# Antibody variants against a PepSY domain-containing protein

The target is a PepSY domain-containing protein from Betaproteobacteria.

Target sequence: MKIATLLAITTLAASSFSMADNYYCATHPKSEWLAGSVAHTKIVAMGYKVKEFKESGNCYKIEGWNKEGQKVDVYFDPKTLDLVKSKLDD

Starting antibody Fv, with each chain numbered sequentially: VH: QVQLVQSGAEVKKPGSSVKVSCKASGGSIDYGYIHWVRQAPGQGLEWMGIIYPSSGKPYYNQRFKGRVTITADESTSTAYMELSSLRSEDTAVYYCARQGAGGGLAESMDVWGQGTLVTVSS VL: DIVMTQTPLSLSVTPGQPASISCRSSQSLVLPDGKTLLHWYLQKPGQSPQLLIYEASNRFSGVPDRFSGSGSGTDFTLKISRVEAEDVGVYYCMQNILNPPTFGQGTKLEIK

All structures here are computed predictions, and each outcome is an assessment of the modelled interface rather than a measurement.

1. Heavy A101->L enlarges a CDR-H3 residue whose methyl group only grazes target T41 and V44. The mutant scores above the starting design. Leucine packs against target H40 and T41, and probably helps by reaching a helix surface that alanine is too short to cover. The mutation is kept, making this the best design so far.

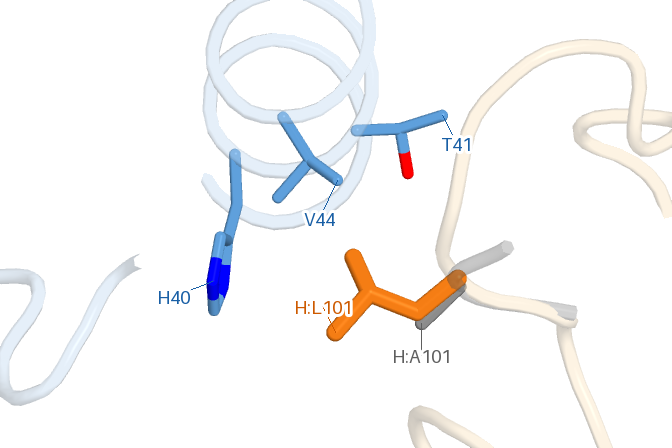
Heavy A101->L, with the old side chain in gray, the new one in orange, and target H40, T41 and V44 in blue. Dashes in these pictures mark polar contacts in a single prediction; only those that persist from model to model count as bonds in the text.

2. Heavy L101->I moves the branch point of the side chain lying against target H40 and T41. The ranking is essentially unchanged. Isoleucine holds on to H40 and trades T41 for V44, apparently an even exchange between aliphatic residues of the same size. Leucine stays.

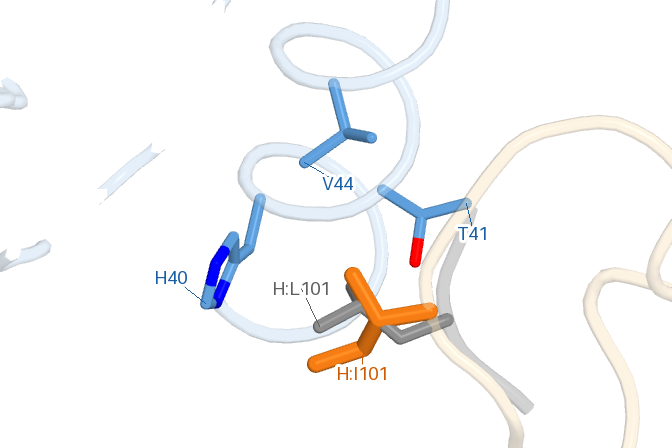
Heavy L101->I beside target H40, T41 and V44.

3. Heavy Y33->L replaces a CDR-H1 tyrosine that packs against target S37 and H40 and hydrogen-bonds to the histidine. The result is a large predicted loss against the best design so far. The antibody cannot be placed reliably, so there are no new contacts to interpret. Leucine has neither the ring nor the hydroxyl, and either absence could be responsible.

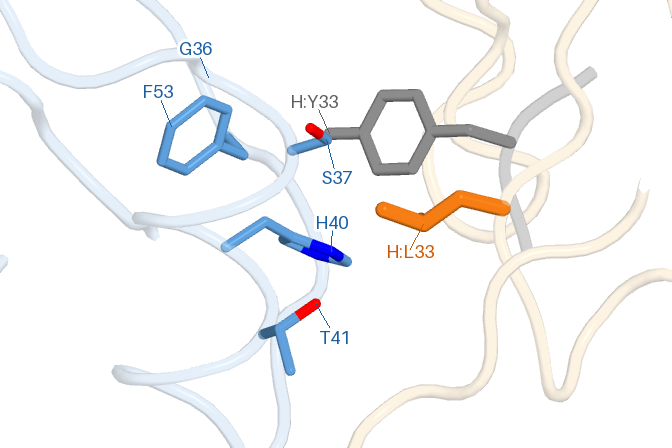
Heavy Y33->L with target G36, S37, H40, T41 and F53.

4. Heavy Y33->W puts a larger aromatic residue in place of the same tyrosine, next to target S37 and H40. This mutant ranks worse. Tryptophan still covers both residues and extends to target G36, but the hydrogen bond to H40 is gone. The broader packing does not seem to compensate for a well-placed polar group, and tyrosine is retained.

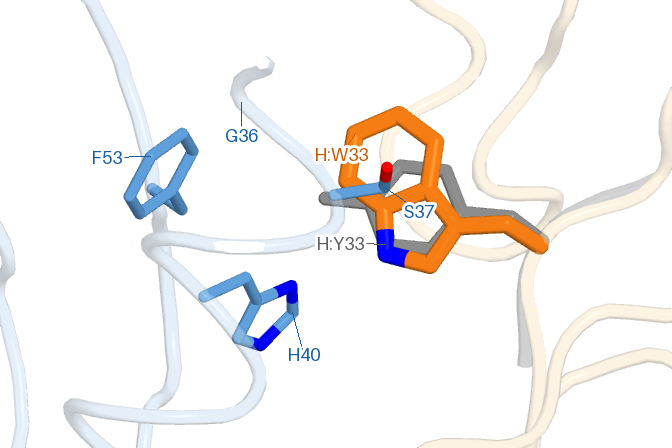
Heavy Y33->W near target G36, S37, H40 and F53.

5. Heavy L101->N exchanges the leucine on target H40 and T41 for an amide of similar shape. The modelled interface deteriorates sharply, and no dependable binding arrangement emerges. I would infer that this site favors nonpolar surface, since an amide is costly to strip of water unless it finds hydrogen-bond partners.

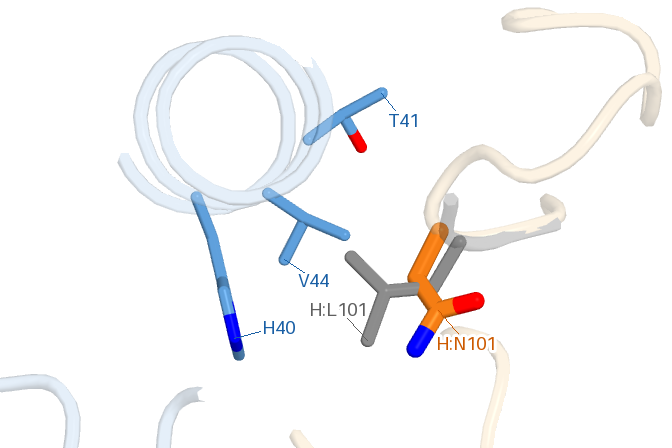
Heavy L101->N, superimposed on the earlier design's pose, with target H40, T41 and V44.

6. Light L98->G removes a CDR-L3 side chain that lightly brushes the target from S31 through A35. It is predicted to be severely damaging. The antibody's position becomes uncertain, which such slight contacts hardly explain. Leucine may support the shape of the loop, or glycine may loosen the backbone beside light I97, which hydrogen-bonds to target A35.

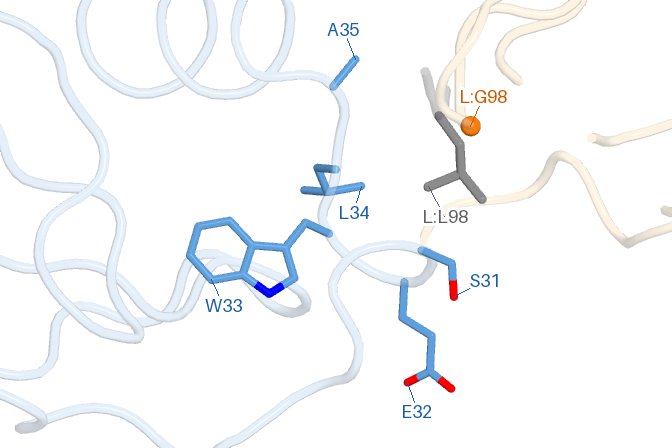
Light L98->G, overlaid on the earlier design's pose, along target S31 to A35.

7. Heavy Y33->F takes only the hydroxyl from the tyrosine that rests on target S37 and hydrogen-bonds to H40. The mutant scores far below the best design so far. Although the prediction gives no trustworthy complex, the mutation is small enough to point to the hydroxyl, and probably its bond to the histidine, as important.

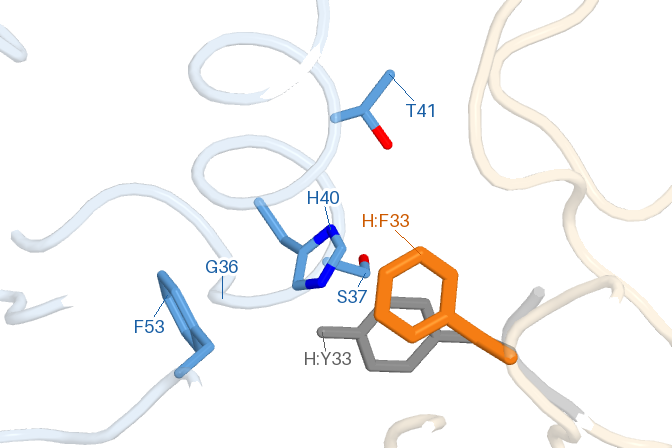
Heavy Y33->F among target G36, S37, H40, T41 and F53.

8. Light L37->Y introduces an aromatic ring where a CDR-L1 leucine meets target V38. The outcome is a predicted loss, so leucine remains. Tyrosine still touches V38, but light L31 no longer does; heavy L101 also loses target T41, and heavy E107 loses its salt bridge to target K42. The extra bulk seems to disturb the fit of both chains along the helix.

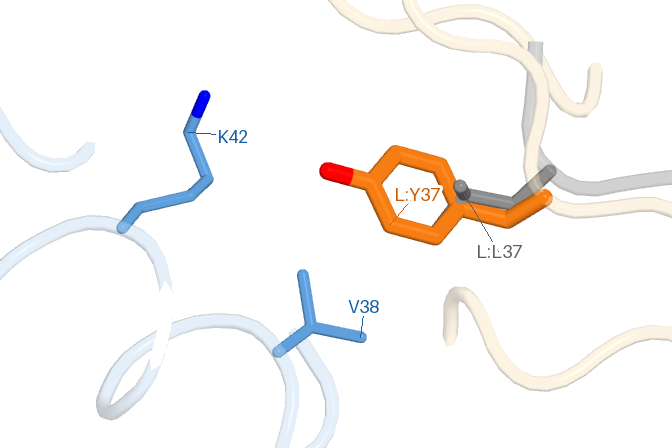
Light L37->Y next to target V38 and K42.

9. Heavy E107->L and light K35->T are made together. The CDR-H3 glutamate packs against target T41 and K42 and forms a salt bridge with the latter, while the CDR-L1 lysine holds a like charge close to that same K42. The modelled interface improves, and both mutations are carried forward. Heavy L107 now lies against target V38 and T41, and light T35 hydrogen-bonds to target K42. Relief of repulsion and new nonpolar packing plausibly outweigh the lost salt bridge, though neither mutation can be credited separately.

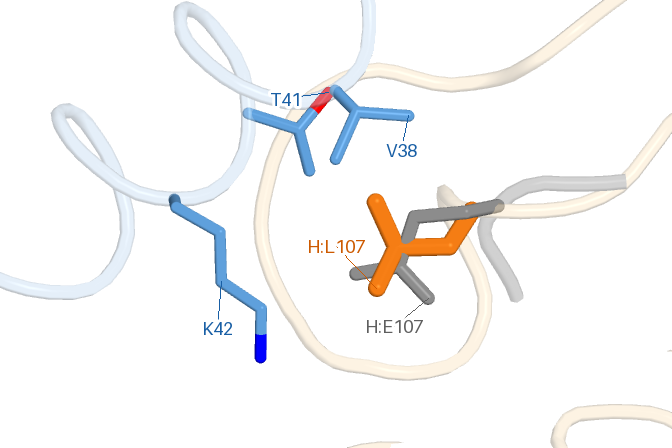
Heavy E107->L with target V38, T41 and K42.

10. Light I97->L and L98->G alter adjacent CDR-L3 residues. The isoleucine contacts target L34 and shares a backbone hydrogen bond with A35, while the leucine skims target S31 to A35. The pair ranks far worse than the best design so far, with no reliable placement on the target. The glycine mutation did similar damage alone in mutant 6, so it may be sufficient here, and the effect of light L97 remains unknown.

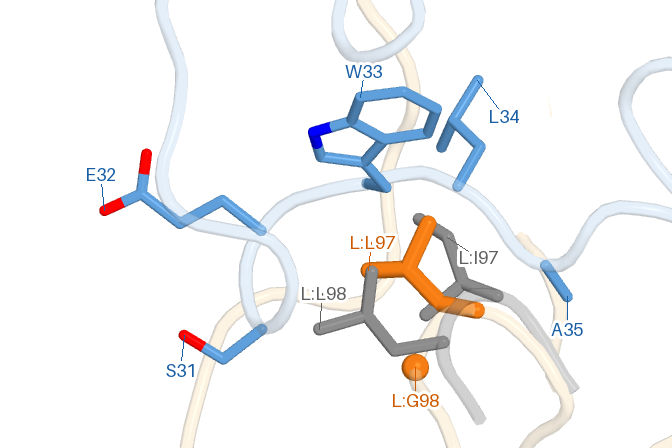
Light I97->L and L98->G, laid onto the earlier design's pose, beside target S31 to A35.

11. Heavy G103->S adds a small polar side chain at a CDR-H3 position with no consistent target contact. This brings a predicted gain, and serine joins the best design so far. It makes no steady contact either, so the contacts do not explain the result. One possibility is that it restricts the flexibility of this glycine-rich loop.

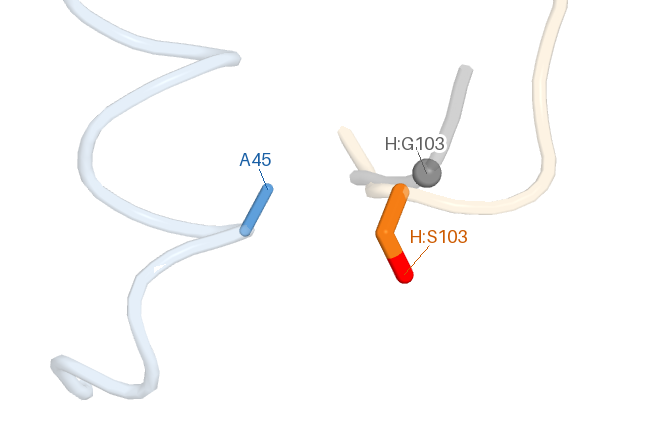
Heavy G103->S shown with target A45.

12. Light I97->V trims one carbon from the residue that packs against target L34 and bonds to the backbone of A35. The mutant scores below the best design so far. The backbone hydrogen bond survives, but the packing against L34 disappears, as does that of light L31 against target V38. Valine appears too short to fill this nonpolar site, and isoleucine stays.

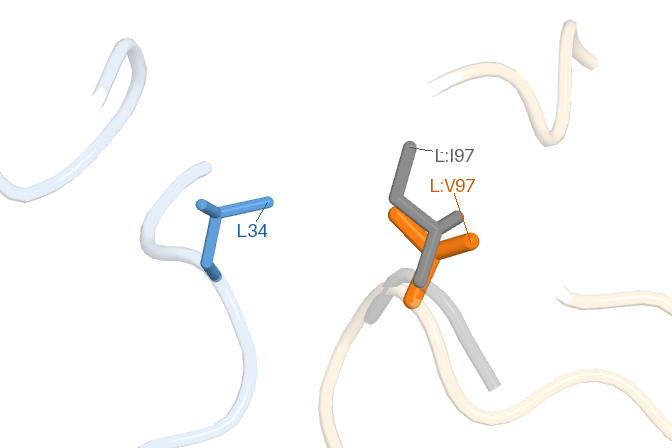
Light I97->V beside target L34.

13. Heavy G102->F and L107->I change two CDR-H3 residues: the glycine makes glancing contact with target T41 and V44, and the leucine at this stage rests on T41. Together they are predicted to be tolerated, with no clear advantage, and neither is kept. Phenylalanine finds no stable partner on the target. Heavy I107 contacts target V38, T41 and K42, and heavy L101 picks up V44. The added packing may be worth little, or the two mutations may offset each other.

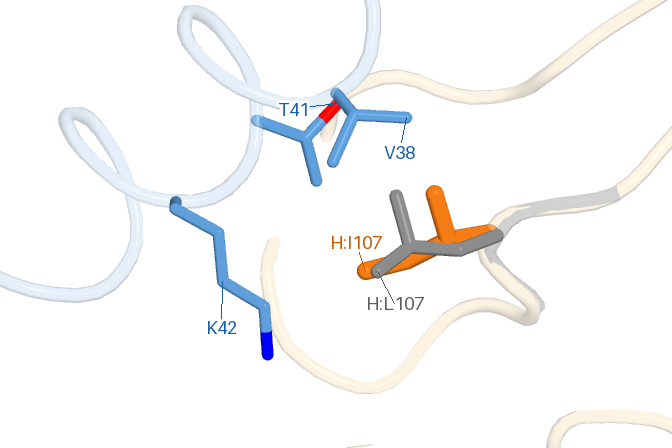
Heavy L107->I with target V38, T41 and K42.

14. Heavy Y33->K substitutes a flexible, positively charged side chain for the tyrosine on target S37 and H40. A large predicted loss follows, and the model cannot settle on a bound position. Lysine can donate hydrogen bonds, but it presumably cannot replace a flat ring that both packs and holds its polar group in place. Burying the charge could add a further cost.

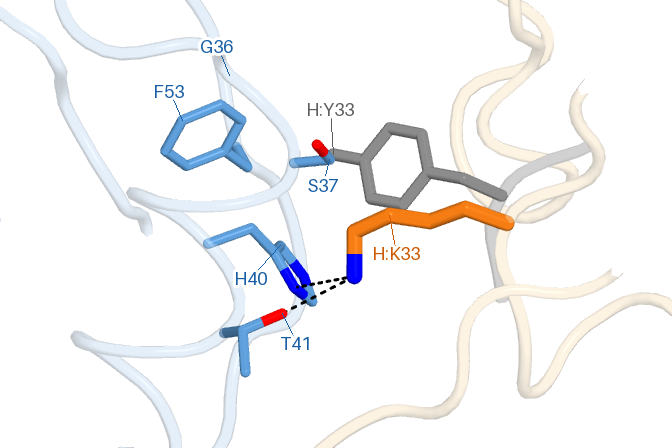
Heavy Y33->K near target G36, S37, H40, T41 and F53.

15. Heavy L101->F places an aromatic ring where leucine covers target H40 and T41. The modelled interface deteriorates. Phenylalanine keeps both contacts and adds target V44, so the contacts alone do not account for the loss. A larger, rigid ring may simply sit less comfortably against the helix than an aliphatic side chain.

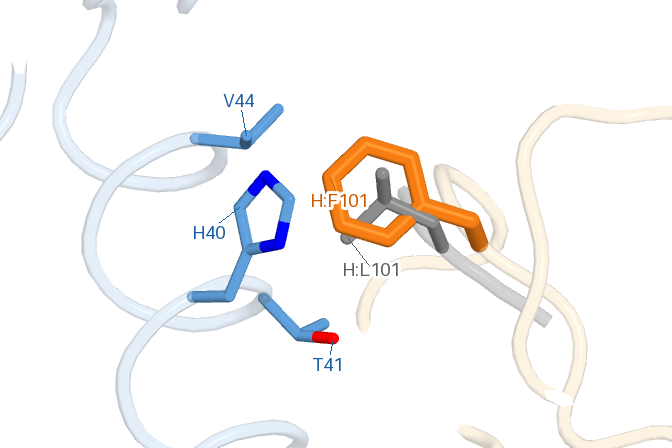
Heavy L101->F alongside target H40, T41 and V44.

16. Heavy Y33->F again removes the hydroxyl from the tyrosine on target S37 and H40, now with heavy S103, heavy L107 and light T35 present. It ranks worse than the best design so far. This time the complex can be interpreted: the ring still packs against both target residues, but the hydrogen bond is absent and the antibody shifts. Heavy Y52 in CDR-H2 leaves target H40 for G36 and F53, which suggests that the hydroxyl helps set the antibody's position on the helix.

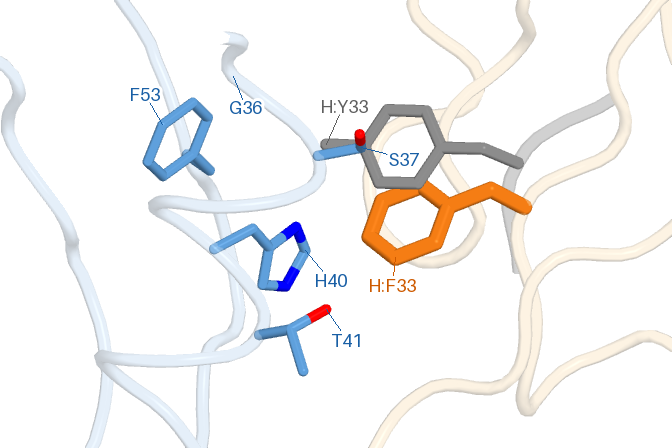
Heavy Y33->F with target G36, S37, H40, T41 and F53.

17. Heavy Y33->N and G100->S replace the tyrosine on target S37 and H40 and a CDR-H3 glycine that just reaches target T41. The combination is predicted to be highly damaging and yields no credible complex. Given the other mutations at heavy 33, loss of the tyrosine is the likely suspect, but the serine's contribution cannot be separated from it.

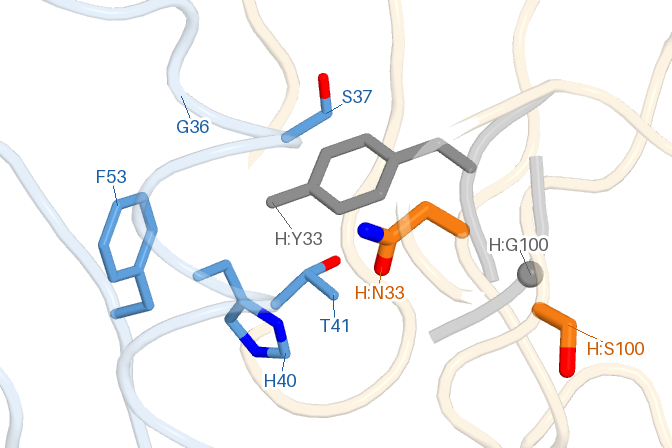
Heavy Y33->N and G100->S with target G36, S37, H40, T41 and F53.

18. Heavy L101->V shortens the side chain that spans target H40 and T41. The mutant scores about level with the best design so far, and leucine is retained. Valine packs only against H40. Taken with the isoleucine result, this suggests that a branched aliphatic group against the histidine matters more than the particular contact with T41.

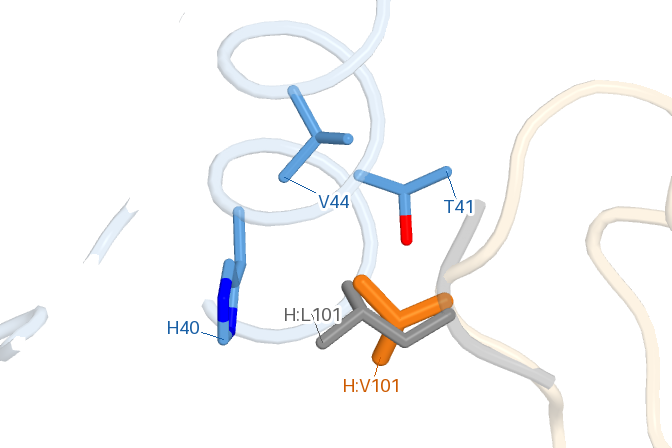
Heavy L101->V beside target H40, T41 and V44.

The best design overall is mutant 11, which carries heavy A101->L, G103->S and E107->L together with light K35->T. It ranks far better than the start, and its interface is predicted with confidence.

Final sequence: VH: QVQLVQSGAEVKKPGSSVKVSCKASGGSIDYGYIHWVRQAPGQGLEWMGIIYPSSGKPYYNQRFKGRVTITADESTSTAYMELSSLRSEDTAVYYCARQGLGSGLALSMDVWGQGTLVTVSS VL: DIVMTQTPLSLSVTPGQPASISCRSSQSLVLPDGTTLLHWYLQKPGQSPQLLIYEASNRFSGVPDRFSGSGSGTDFTLKISRVEAEDVGVYYCMQNILNPPTFGQGTKLEIK

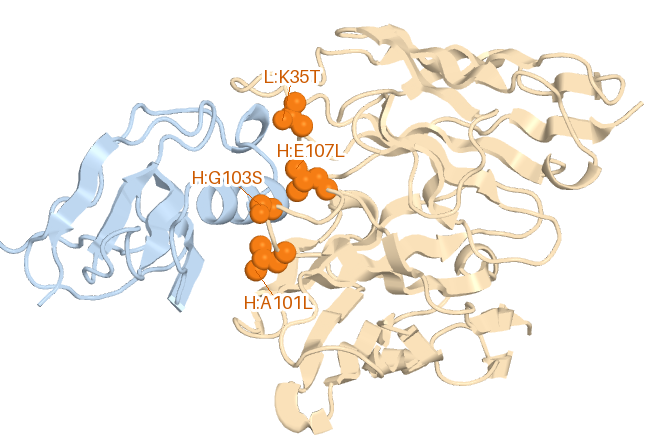
The whole final complex, with the target in pale blue, the antibody in pale orange and the side chains that differ from the start as orange spheres.

The predictions favor a binder that covers the target helix from S37 to K42 and the adjoining loop at L34 and A35. On the heavy chain, the clearest preference is tyrosine at 33, with its ring against target S37 and H40 and a hydrogen bond to H40. Heavy Y52 and Q99 also engage these target residues, though neither is varied. Heavy 101 does best with a medium-sized aliphatic side chain, with leucine, isoleucine and valine about equal. Serine is preferred to glycine at heavy 103, for reasons the contacts do not reveal.

On the light chain, the models favor isoleucine at 97 against target L34, leucine beside it at 98, and leucine at 37 against target V38. Around target K42, they favor light T35 combined with a nonpolar heavy L107, while light D33 supplies a salt bridge and the nearby like charge is gone.

The predictions argue against replacing heavy Y33, even with another aromatic residue, and against alanine, asparagine or phenylalanine at heavy 101. They also disfavor tyrosine at light 37, valine at light 97 and glycine at light 98. On this surface, side chains of suitable size and polarity appear to count for more than simply touching more of the target.